Nanobody design against the Sellimonas MntA antitoxin

The site on the Sellimonas MntA family adenylyltransferase, the antitoxin of a type VII toxin-antitoxin system, posed a mixed chemical problem. A binder had to cover exposed hydrophobic side chains on a helix while also accommodating a neighbouring strand and several acidic groups, which are costly to remove from water. All structures and outcomes here were computed rather than measured, and real binding may differ.

Target sequence: MCYTIDEIREKIEDTAQKYQIQQIILFGSYAKGTATEESDIDFVVHYGENCRGLKCIEFQLGLEDVLGKEVDVVNIKQVPHYLTRDILKEGLILYDVDRTRDEIDRRNHQVLQRYTEVTRAV

Starting nanobody (VHH) sequence: QVQLVESGGGLVQAGGSLRLSCAASGSLSSLRYIGWYRQAPGKQRDFLAVIWGDGSTEYADSVKGRFTISRDNAKNTAYLQMNSLKVEDTAVYYCAAQRRTISLRFYWGQGTQVTVSS

Backbone model:
């Protein structure tokens, strides 16, 4: 069973708050609408200053617990700078302490429309 | 990909000791995290101990002083020495690891049963 983007967002919200995460971005097949039941759920995470060491491990395992699936997490600070812009442009923001839900929804809507248009053109 | 295989579990009387092993398919130097966890029936998974890539260690309060995590890089194996075992330590014990890559995916072993009898 493949989660919808809204289901993923709802399931991870409390865990993100508990560990004081700054931002969680969905990318990969779930963001593009090409996920299958075998697909991992891919996240790029901007940890906060309060999530370090073992707490970051607990956060990641917490995500797996609430989703019932293995996840692939990438720390945004460890991404080469030439890829960061593409991740931020192509990803869907699921959690962000510095943005309102309306701001997030507008940005995600634009990204989702682009994926639909690219799929039809190809 | 990292394959992890636990061994050393079994039946032991309370107060006894066991050493668990976690053999990795590749070099331990390629790992940033090696940890031990356990899960008893009907309970959530418990963190026990971690050894980080730099060799530093951390322990859960419930096992501090009784359990010791270590590694042997030449054998690509991590260990959990468990002393002064209690019936409450009965569980399936798992090792888990993360590589030193951008992807922070966890790799898990199959688990090994530890049963402590009174």
């Amino acid at each position: 069973m493949c989660y919808t983007i809204d289901e993923i967002r709802e399931k991870i919200e409390d865990t993100a708050q508990k560990y004081q995460i700054q931002q969680i971005i969905l990318f990969g097949s779930y963001a593009k609408g090409t996920a299958t039941e075998e697909s991992d759920i891919d996240f790029v995470v901007h940890y906060g200053e309060n999530c370090r060491g073992l707490k970051c491990i607990e956060f990641q395992l917490g995500l797996e617990d609430v989703l019932g699936k293995e996840v692939d997490v990438v720390n945004i600070k460890q991404v080469p700078h030439y890829l960061t812009r593409d991740i931020l442009k192509e990803g869907l923001i699921l959690y962000d302490v510095d943005r309102t839900r309306d701001e997030i929804d507008r940005r995600n809507h634009q990204v989702l429309q682009r994926y639909t248009e690219v799929t039809r053109a190809v | 990909q990292v394959q992890l295989v636990e061994s050393g579990g079994g039946l032991v009387q309370a107060g006894g000791s066991l050493r668990l092993s976690c053999a990795a398919s590749g070099s331990l130097s390629s790992l940033r995290y090696i940890g031990w966890y356990r899960q008893a029936p009907g309970k959530q998974r418990d963190f026990l101990a971690v050894i980080w890539g730099d060799g530093s260690t951390e322990y859960a309060d419930s096992v501090k002083g009784r359990f010791t995590i270590s590694r042997d890089n030449a054998k690509n194996t991590a260990y959990l020495q468990m002393n002064s075992l209690k019936v409450e330590d009965t569980a399936v014990y798992y090792c888990a690891a993360q590589r030193r890559t951008i992807s922070l995916r966890f790799y898990w072993g199959q688990g090994t049963q530890v049963t402590v009898s009174s």

Numbering is sequential along each chain and follows no antibody scheme. In the starting model, CDR1, CDR2, CDR3 and framework residues shared the target's helical patch of Leu54, Ile57 and Leu61, while CDR3 also ran along the strand around target Val73. Each candidate was made from the running best, initially this starting design.

The double mutation Ser103→Asp/Leu104→Gln in CDR3 greatly worsened predicted binding. Binder Ser103 had hydrogen-bonded to target Asp72, and Leu104 had rested against target Val73, with backbone hydrogen bonds to that residue and Gln60. The candidate could not be placed reliably. Repulsion between aspartates and loss of a hydrophobic contact were both plausible causes, but could not be separated.

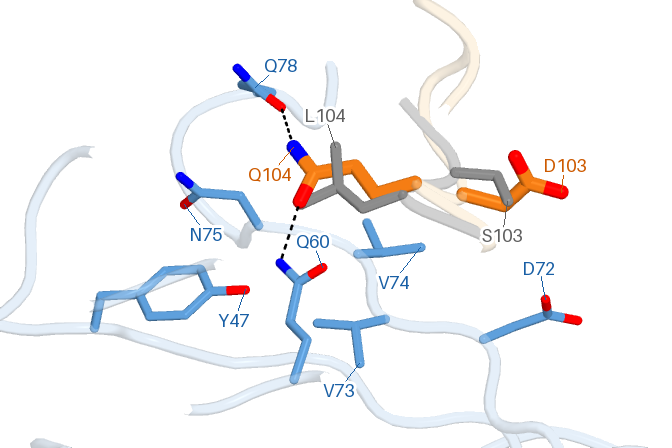
Ser103→Asp/Leu104→Gln near target Gln60, Asp72 and Val73, with old side chains in gray, new ones in orange and target residues in blue. These views use one predicted model apiece and draw its polar contacts as dashes; the text goes by what most predictions agree on, which may be fewer bonds.

Tyr33→Leu/Phe106→Leu, in CDR1 and CDR3, left the modelled hold on the target far looser. Position 33 still touched target Ile57. Phe106, however, had covered target Ile57, Gln60 and Leu61, whereas leucine only grazed Gln60. Binder Tyr37 reached Ile57, and binder Arg45 lost its salt bridge to target Asp65. The contacts pointed to poorer coverage of the helix, although neither mutation was tested alone.

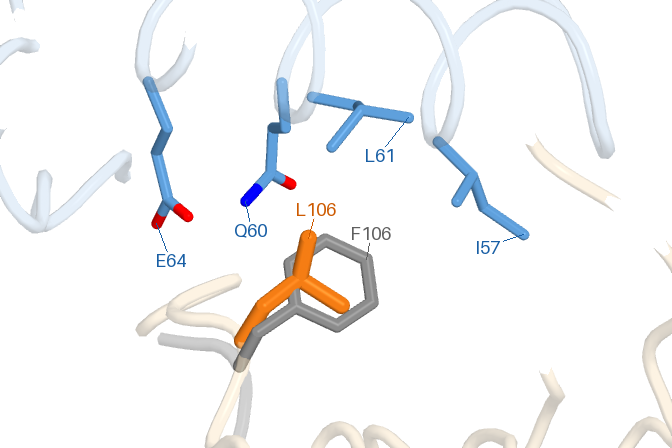
Phe106→Leu beside target Ile57, Gln60, Leu61 and Glu64.

With Leu104→Tyr swapped into CDR3, the nanobody ended up a weaker predicted binder. Tyrosine kept the backbone hydrogen bonds and the contact with target Val73, extended to target Asn75 and Gln78, and hydrogen-bonded to the latter. These added contacts did not explain the decline.

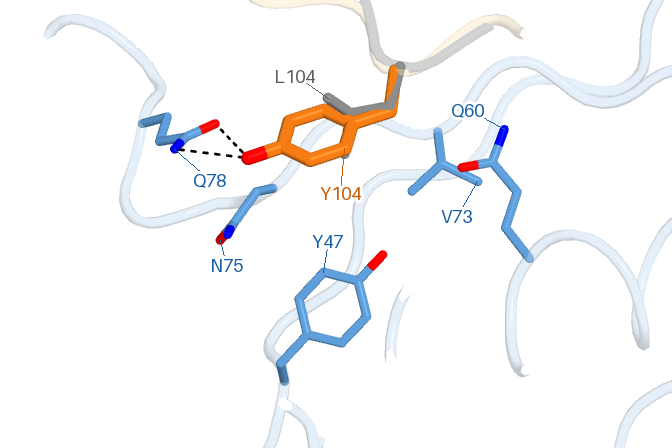
Leu104→Tyr beside target Val73, Asn75 and Gln78.

For Arg105→Thr in CDR3, computed binding got much worse. Arginine had formed salt bridges with target Asp40 and Glu70, and with threonine no dependable binding mode emerged. The starting design probably relied on a long, positive side chain at this acidic patch.

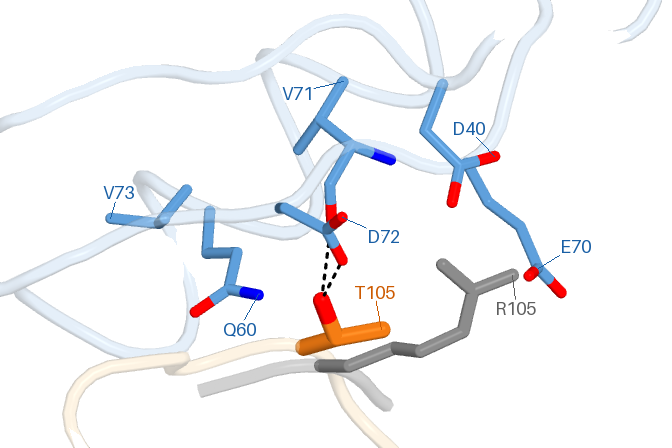
Arg105→Thr near target Asp40, Glu70 and Asp72.

The predicted consequence of Arg105→Gln was a large loss of binding. Glutamine offered more reach than threonine but no charge to pair with target Asp40 and Glu70, and the binder's placement was again uncertain. Polarity alone appeared insufficient in this background.

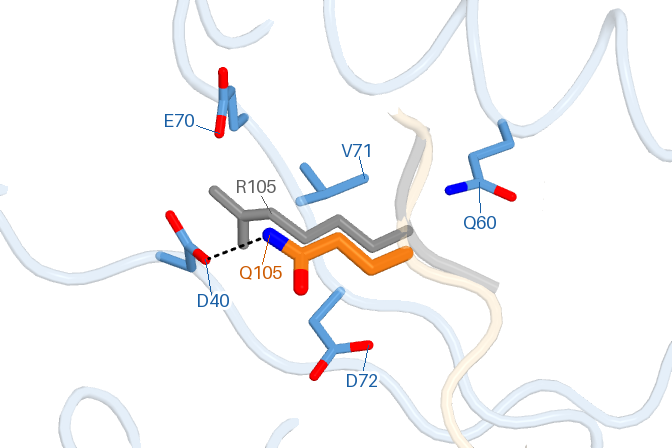
Arg105→Gln near target Asp40, Glu70 and Asp72.

Val50→Pro/Leu104→Tyr left the predicted hold tighter, and this candidate became the running best. In CDR2, Val50 had only brushed target Leu54, whereas the compact proline ring sat against both Leu54 and Ile57. Tyr104 again reached target Asn75 and Gln78. Elsewhere, binder Arg45 gained a salt bridge to target Glu64, binder Phe47 met Ile57, and binder Glu58 hydrogen-bonded to the Leu54 backbone. Binder Tyr37 and Trp108 left target Leu61, and binder Trp52 left Leu54. Since tyrosine alone had been unfavorable, proline made the difference, perhaps by reseating the nanobody on the helix.

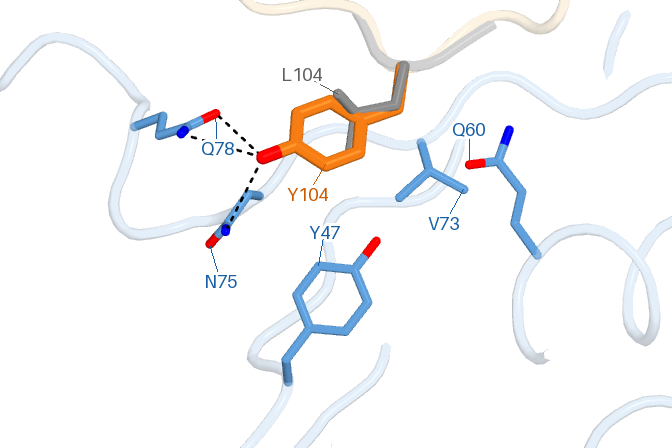
Leu104→Tyr among target Tyr47, Gln60, Val73, Asn75 and Gln78.

Putting Arg32→Asn into CDR1 gave a weaker binder in the model. Arginine had made marginal contact with target Gln78, while asparagine had no consistent partner, and binder Tyr104 lost its packing against target Val73. Position 32 may therefore have helped indirectly to position CDR3.

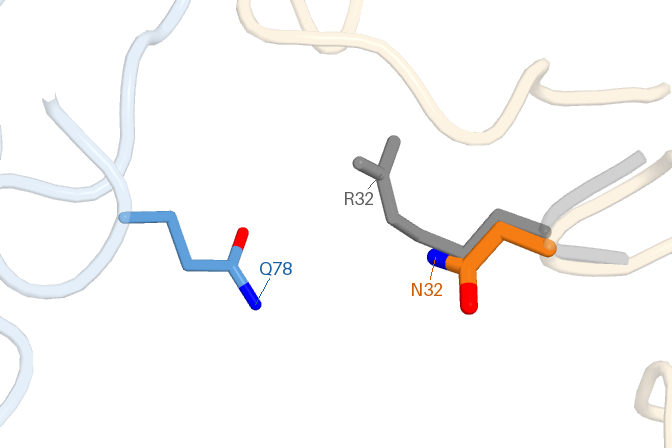
Arg32→Asn near target Gln78.

With Arg32→Tyr, expected binding got much worse. Replacing the flexible cation with an aromatic ring left no trustworthy model of the complex. Arginine's slight contact with target Gln78 was too little to explain a loss of this size.

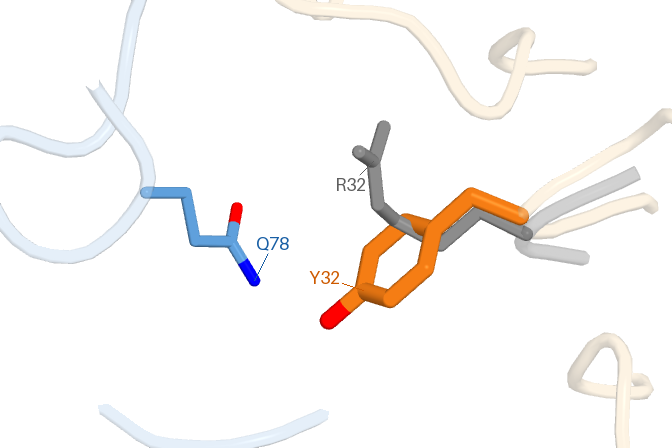
Arg32→Tyr near target Gln78.

The reversion Tyr104→Leu sharply worsened predicted binding. It removed the ring and hydroxyl that had reached target Asn75 and Gln78, and the nanobody no longer had a well-defined position. This candidate differed from the start only by Pro50, so the earlier gain seemed to require Pro50 and Tyr104 together.

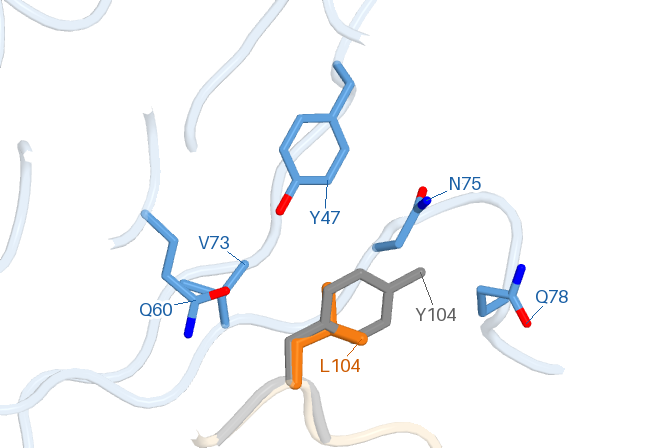
Tyr104→Leu beside target Val73, Asn75 and Gln78.

Glu58→Gln in the binder's CDR2 left the computed hold far looser. Glutamate had lain against target Gly53 and Leu54 and hydrogen-bonded to the Leu54 backbone. Glutamine, despite its similar shape, yielded no reliable complex. A carboxylate may have been the better partner for an exposed backbone amide at the start of the helix.

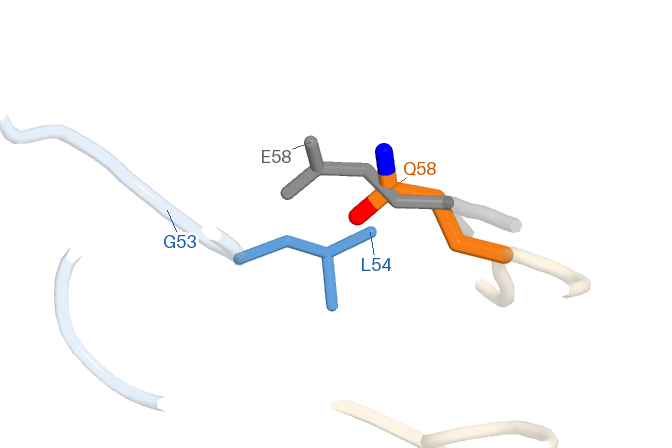
Binder Glu58→Gln beside target Gly53 and Leu54.

Once Glu58→Leu was introduced, the nanobody was predicted to be a much weaker binder. Its position on the target was unresolved. Leucine could in principle pack against target Leu54, but its side chain could not replace glutamate's hydrogen bond, a likely reason for the loss.

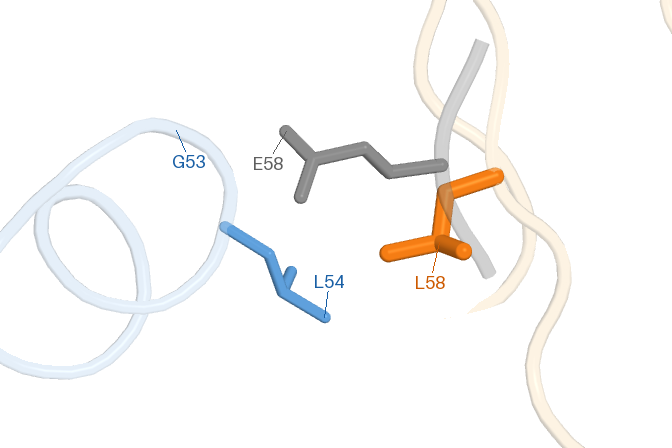
Binder Glu58→Leu beside target Gly53 and Leu54.

As for binder Glu58→Trp, modelled binding got far worse, with no credible arrangement of the two proteins. The bulky indole lacked an oxygen to accept the hydrogen bond from target Leu54 and may also have crowded the backbone around Gly53.

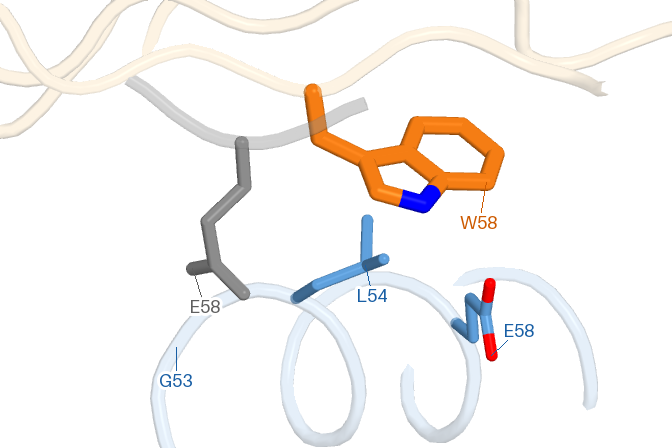
Binder Glu58→Trp near target Gly53, Leu54 and the target's own Glu58.

The effect of Pro50→Val/Tyr104→Glu was a steep fall in predicted binding. Valine again only skimmed target Leu54, and the helix contacts largely returned to their starting pattern, without the salt bridge from binder Arg45 to target Glu64. Glu104 hydrogen-bonded to target Tyr47 and Gln60 and kept the backbone pairing with Val73, but lost tyrosine's packing. Reduced packing at either position could have contributed.

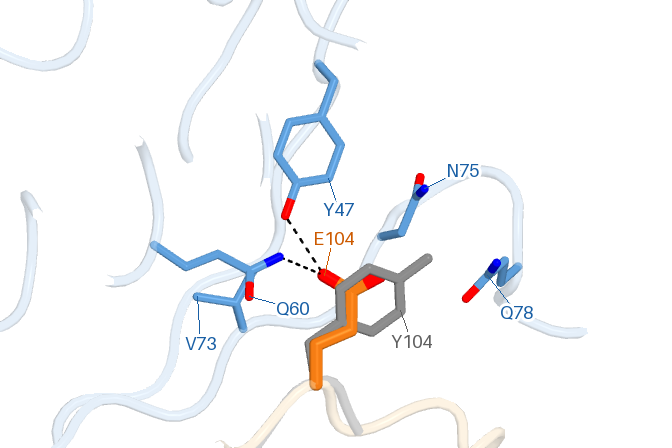
Tyr104→Glu among target Tyr47, Gln60, Val73 and Gln78.

Tyr33→Phe in CDR1 left the predicted hold far tighter and was carried into the running best. Both rings lay against target Ile57, and the only new contact was between binder Tyr104 and target Tyr47. Removing the hydroxyl may have made the ring cheaper to bury against a hydrophobic residue, though the contacts hardly accounted for so large a gain.

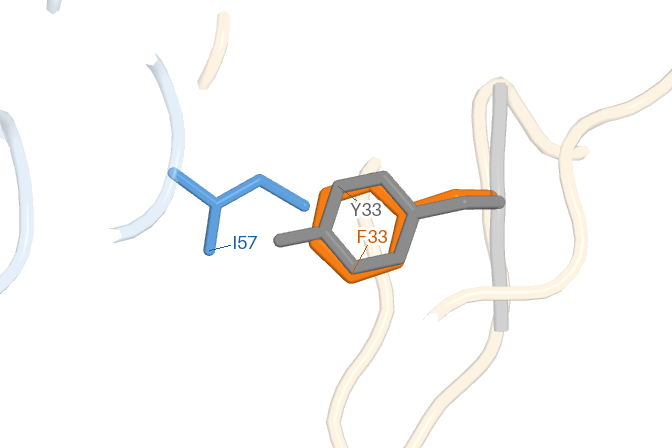
Tyr33→Phe beside target Ile57.

With Glu58→Asn/Tyr104→Phe in place, the nanobody ended up a weaker computed binder. Asparagine kept the hydrogen bond and packing with target Leu54 but no longer touched Gly53. Phenylalanine preserved tyrosine's packing and backbone bonds but could not hydrogen-bond to target Gln78. Either missing interaction might have been responsible.

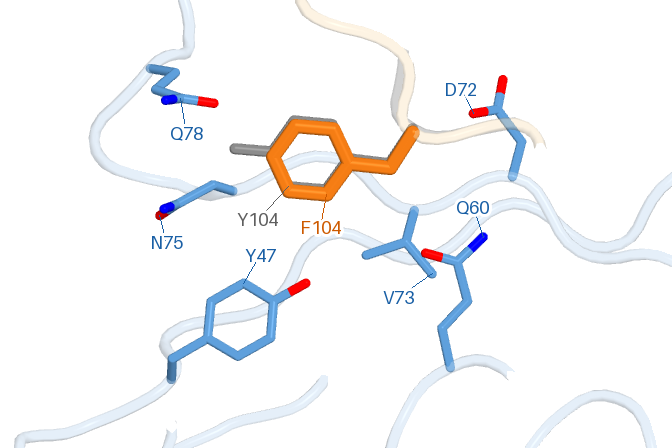
Tyr104→Phe among target Tyr47, Val73, Asn75 and Gln78.

In the case of Arg105→Ile, predicted binding stayed about where it was, and the running best kept arginine. Isoleucine exchanged the salt bridges to target Asp40 and Glu70 for packing against Asp72, while binder Tyr104 lost contact with target Tyr47. A positive charge was thus dispensable here. The improved interface may have depended on it less, or isoleucine may have packed better than threonine or glutamine, which had been tested only in the starting design.

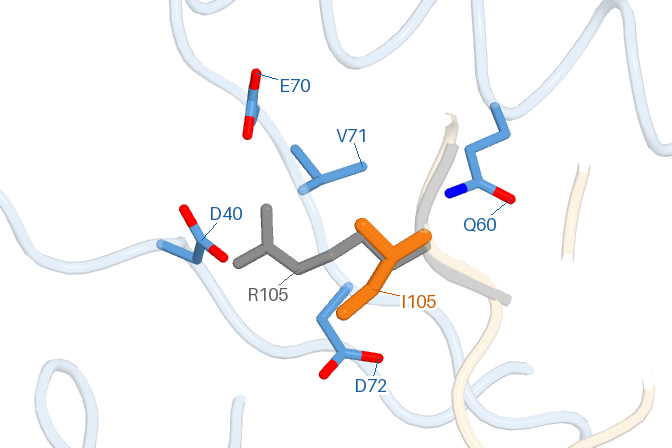
Arg105→Ile near target Asp40, Glu70 and Asp72.

The CDR3 mutation Gln98→Lys greatly worsened modelled binding. Both side chains hydrogen-bonded to target Gln60. Binder Tyr104 shifted its packing from target Tyr47 and Asn75 to Val74, and binder Arg105 gained contact with target Asp72. Lysine may have disturbed the loop or partly buried a charge against a neutral partner.

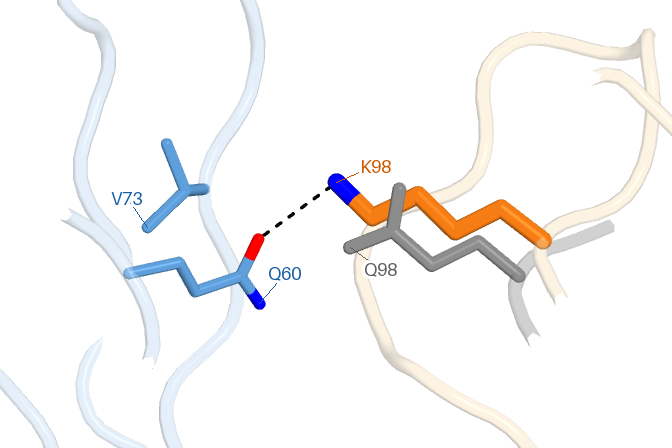
Gln98→Lys near target Gln60 and Val73.

Arg99→Pro/Tyr104→Leu, both in CDR3, left the expected hold looser. Neither residue at 99 made lasting contact with the target. Leu104 retained the backbone bonds and touched target Tyr47 and Val73 but fell short of Asn75 and Gln78, and binder Phe106 lost target Glu64. Leucine's shorter reach was a plausible cause, although proline could also have constrained the loop.

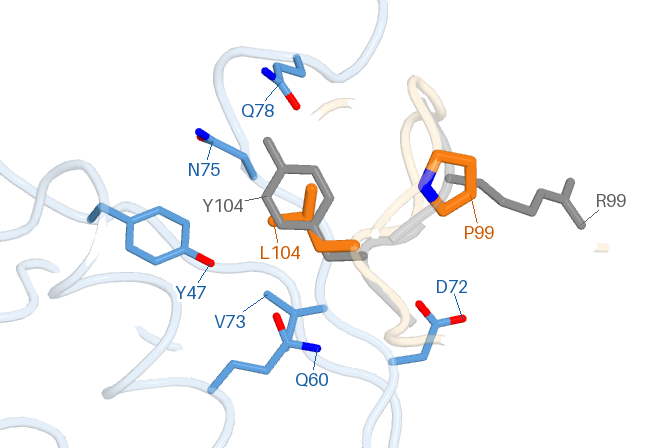
Arg99→Pro/Tyr104→Leu with target Tyr47, Val73, Asn75 and Gln78.

Swapping Ser103→Val into CDR3 produced a stronger predicted binder, which became the running best. Serine's hydrogen bond to target Asp72 gave way to packing against the same residue, and binder Pro50 renewed its contact with target Leu54. Valine's preference for an extended backbone may have steadied the adjacent pairing with target Val73.

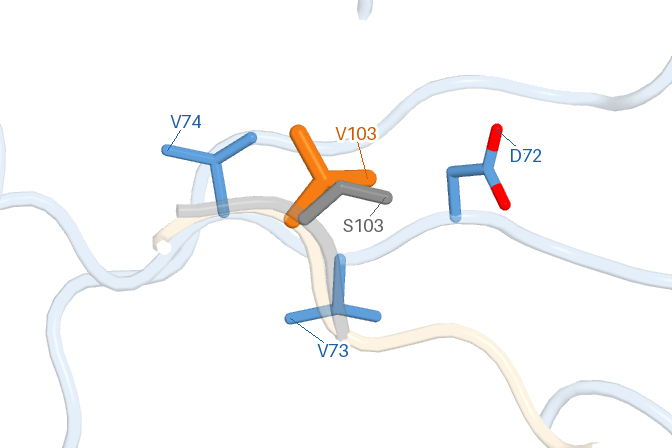
Ser103→Val beside target Asp72, Val73 and Val74.

The best design overall carried Tyr33→Phe/Val50→Pro/Ser103→Val/Leu104→Tyr. It was predicted to bind far better than the start, and its interface was modelled with confidence.

Final sequence: QVQLVESGGGLVQAGGSLRLSCAASGSLSSLRFIGWYRQAPGKQRDFLAPIWGDGSTEYADSVKGRFTISRDNAKNTAYLQMNSLKVEDTAVYYCAAQRRTIVYRFYWGQGTQVTVSS

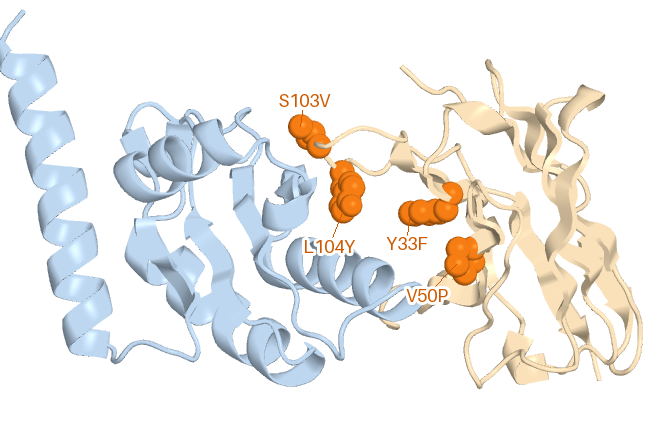
The whole final complex, with the target in pale blue, the binder in pale orange and the side chains that differ from the start as orange spheres.

On the target's helical patch of Leu54, Ile57 and Leu61, the predictions favored nonpolar rings, supplied by binder Phe33, Phe47, Pro50, Trp52 and Phe106. Around them they favored specific polar partners: binder Glu58 at the Leu54 backbone, neutral Gln98 at target Gln60, and Arg45 at target Glu64 and Asp65. Along the strand, they favored binder Val103 against target Asp72 and Tyr104 paired with the Val73 backbone while reaching Gln78, although tyrosine helped only alongside Pro50. Binder Arg105 suited target Asp40, Glu70 and Asp72, with isoleucine tolerated in an improved background.

The single mutations that the predictions argued against were glutamine, leucine or tryptophan at binder position 58, lysine at 98, asparagine or tyrosine at 32 and, at least in the starting design, threonine or glutamine at 105. Acidic residues at 103 or 104 and leucine at 106 also looked unfavorable, but were seen only in double mutants.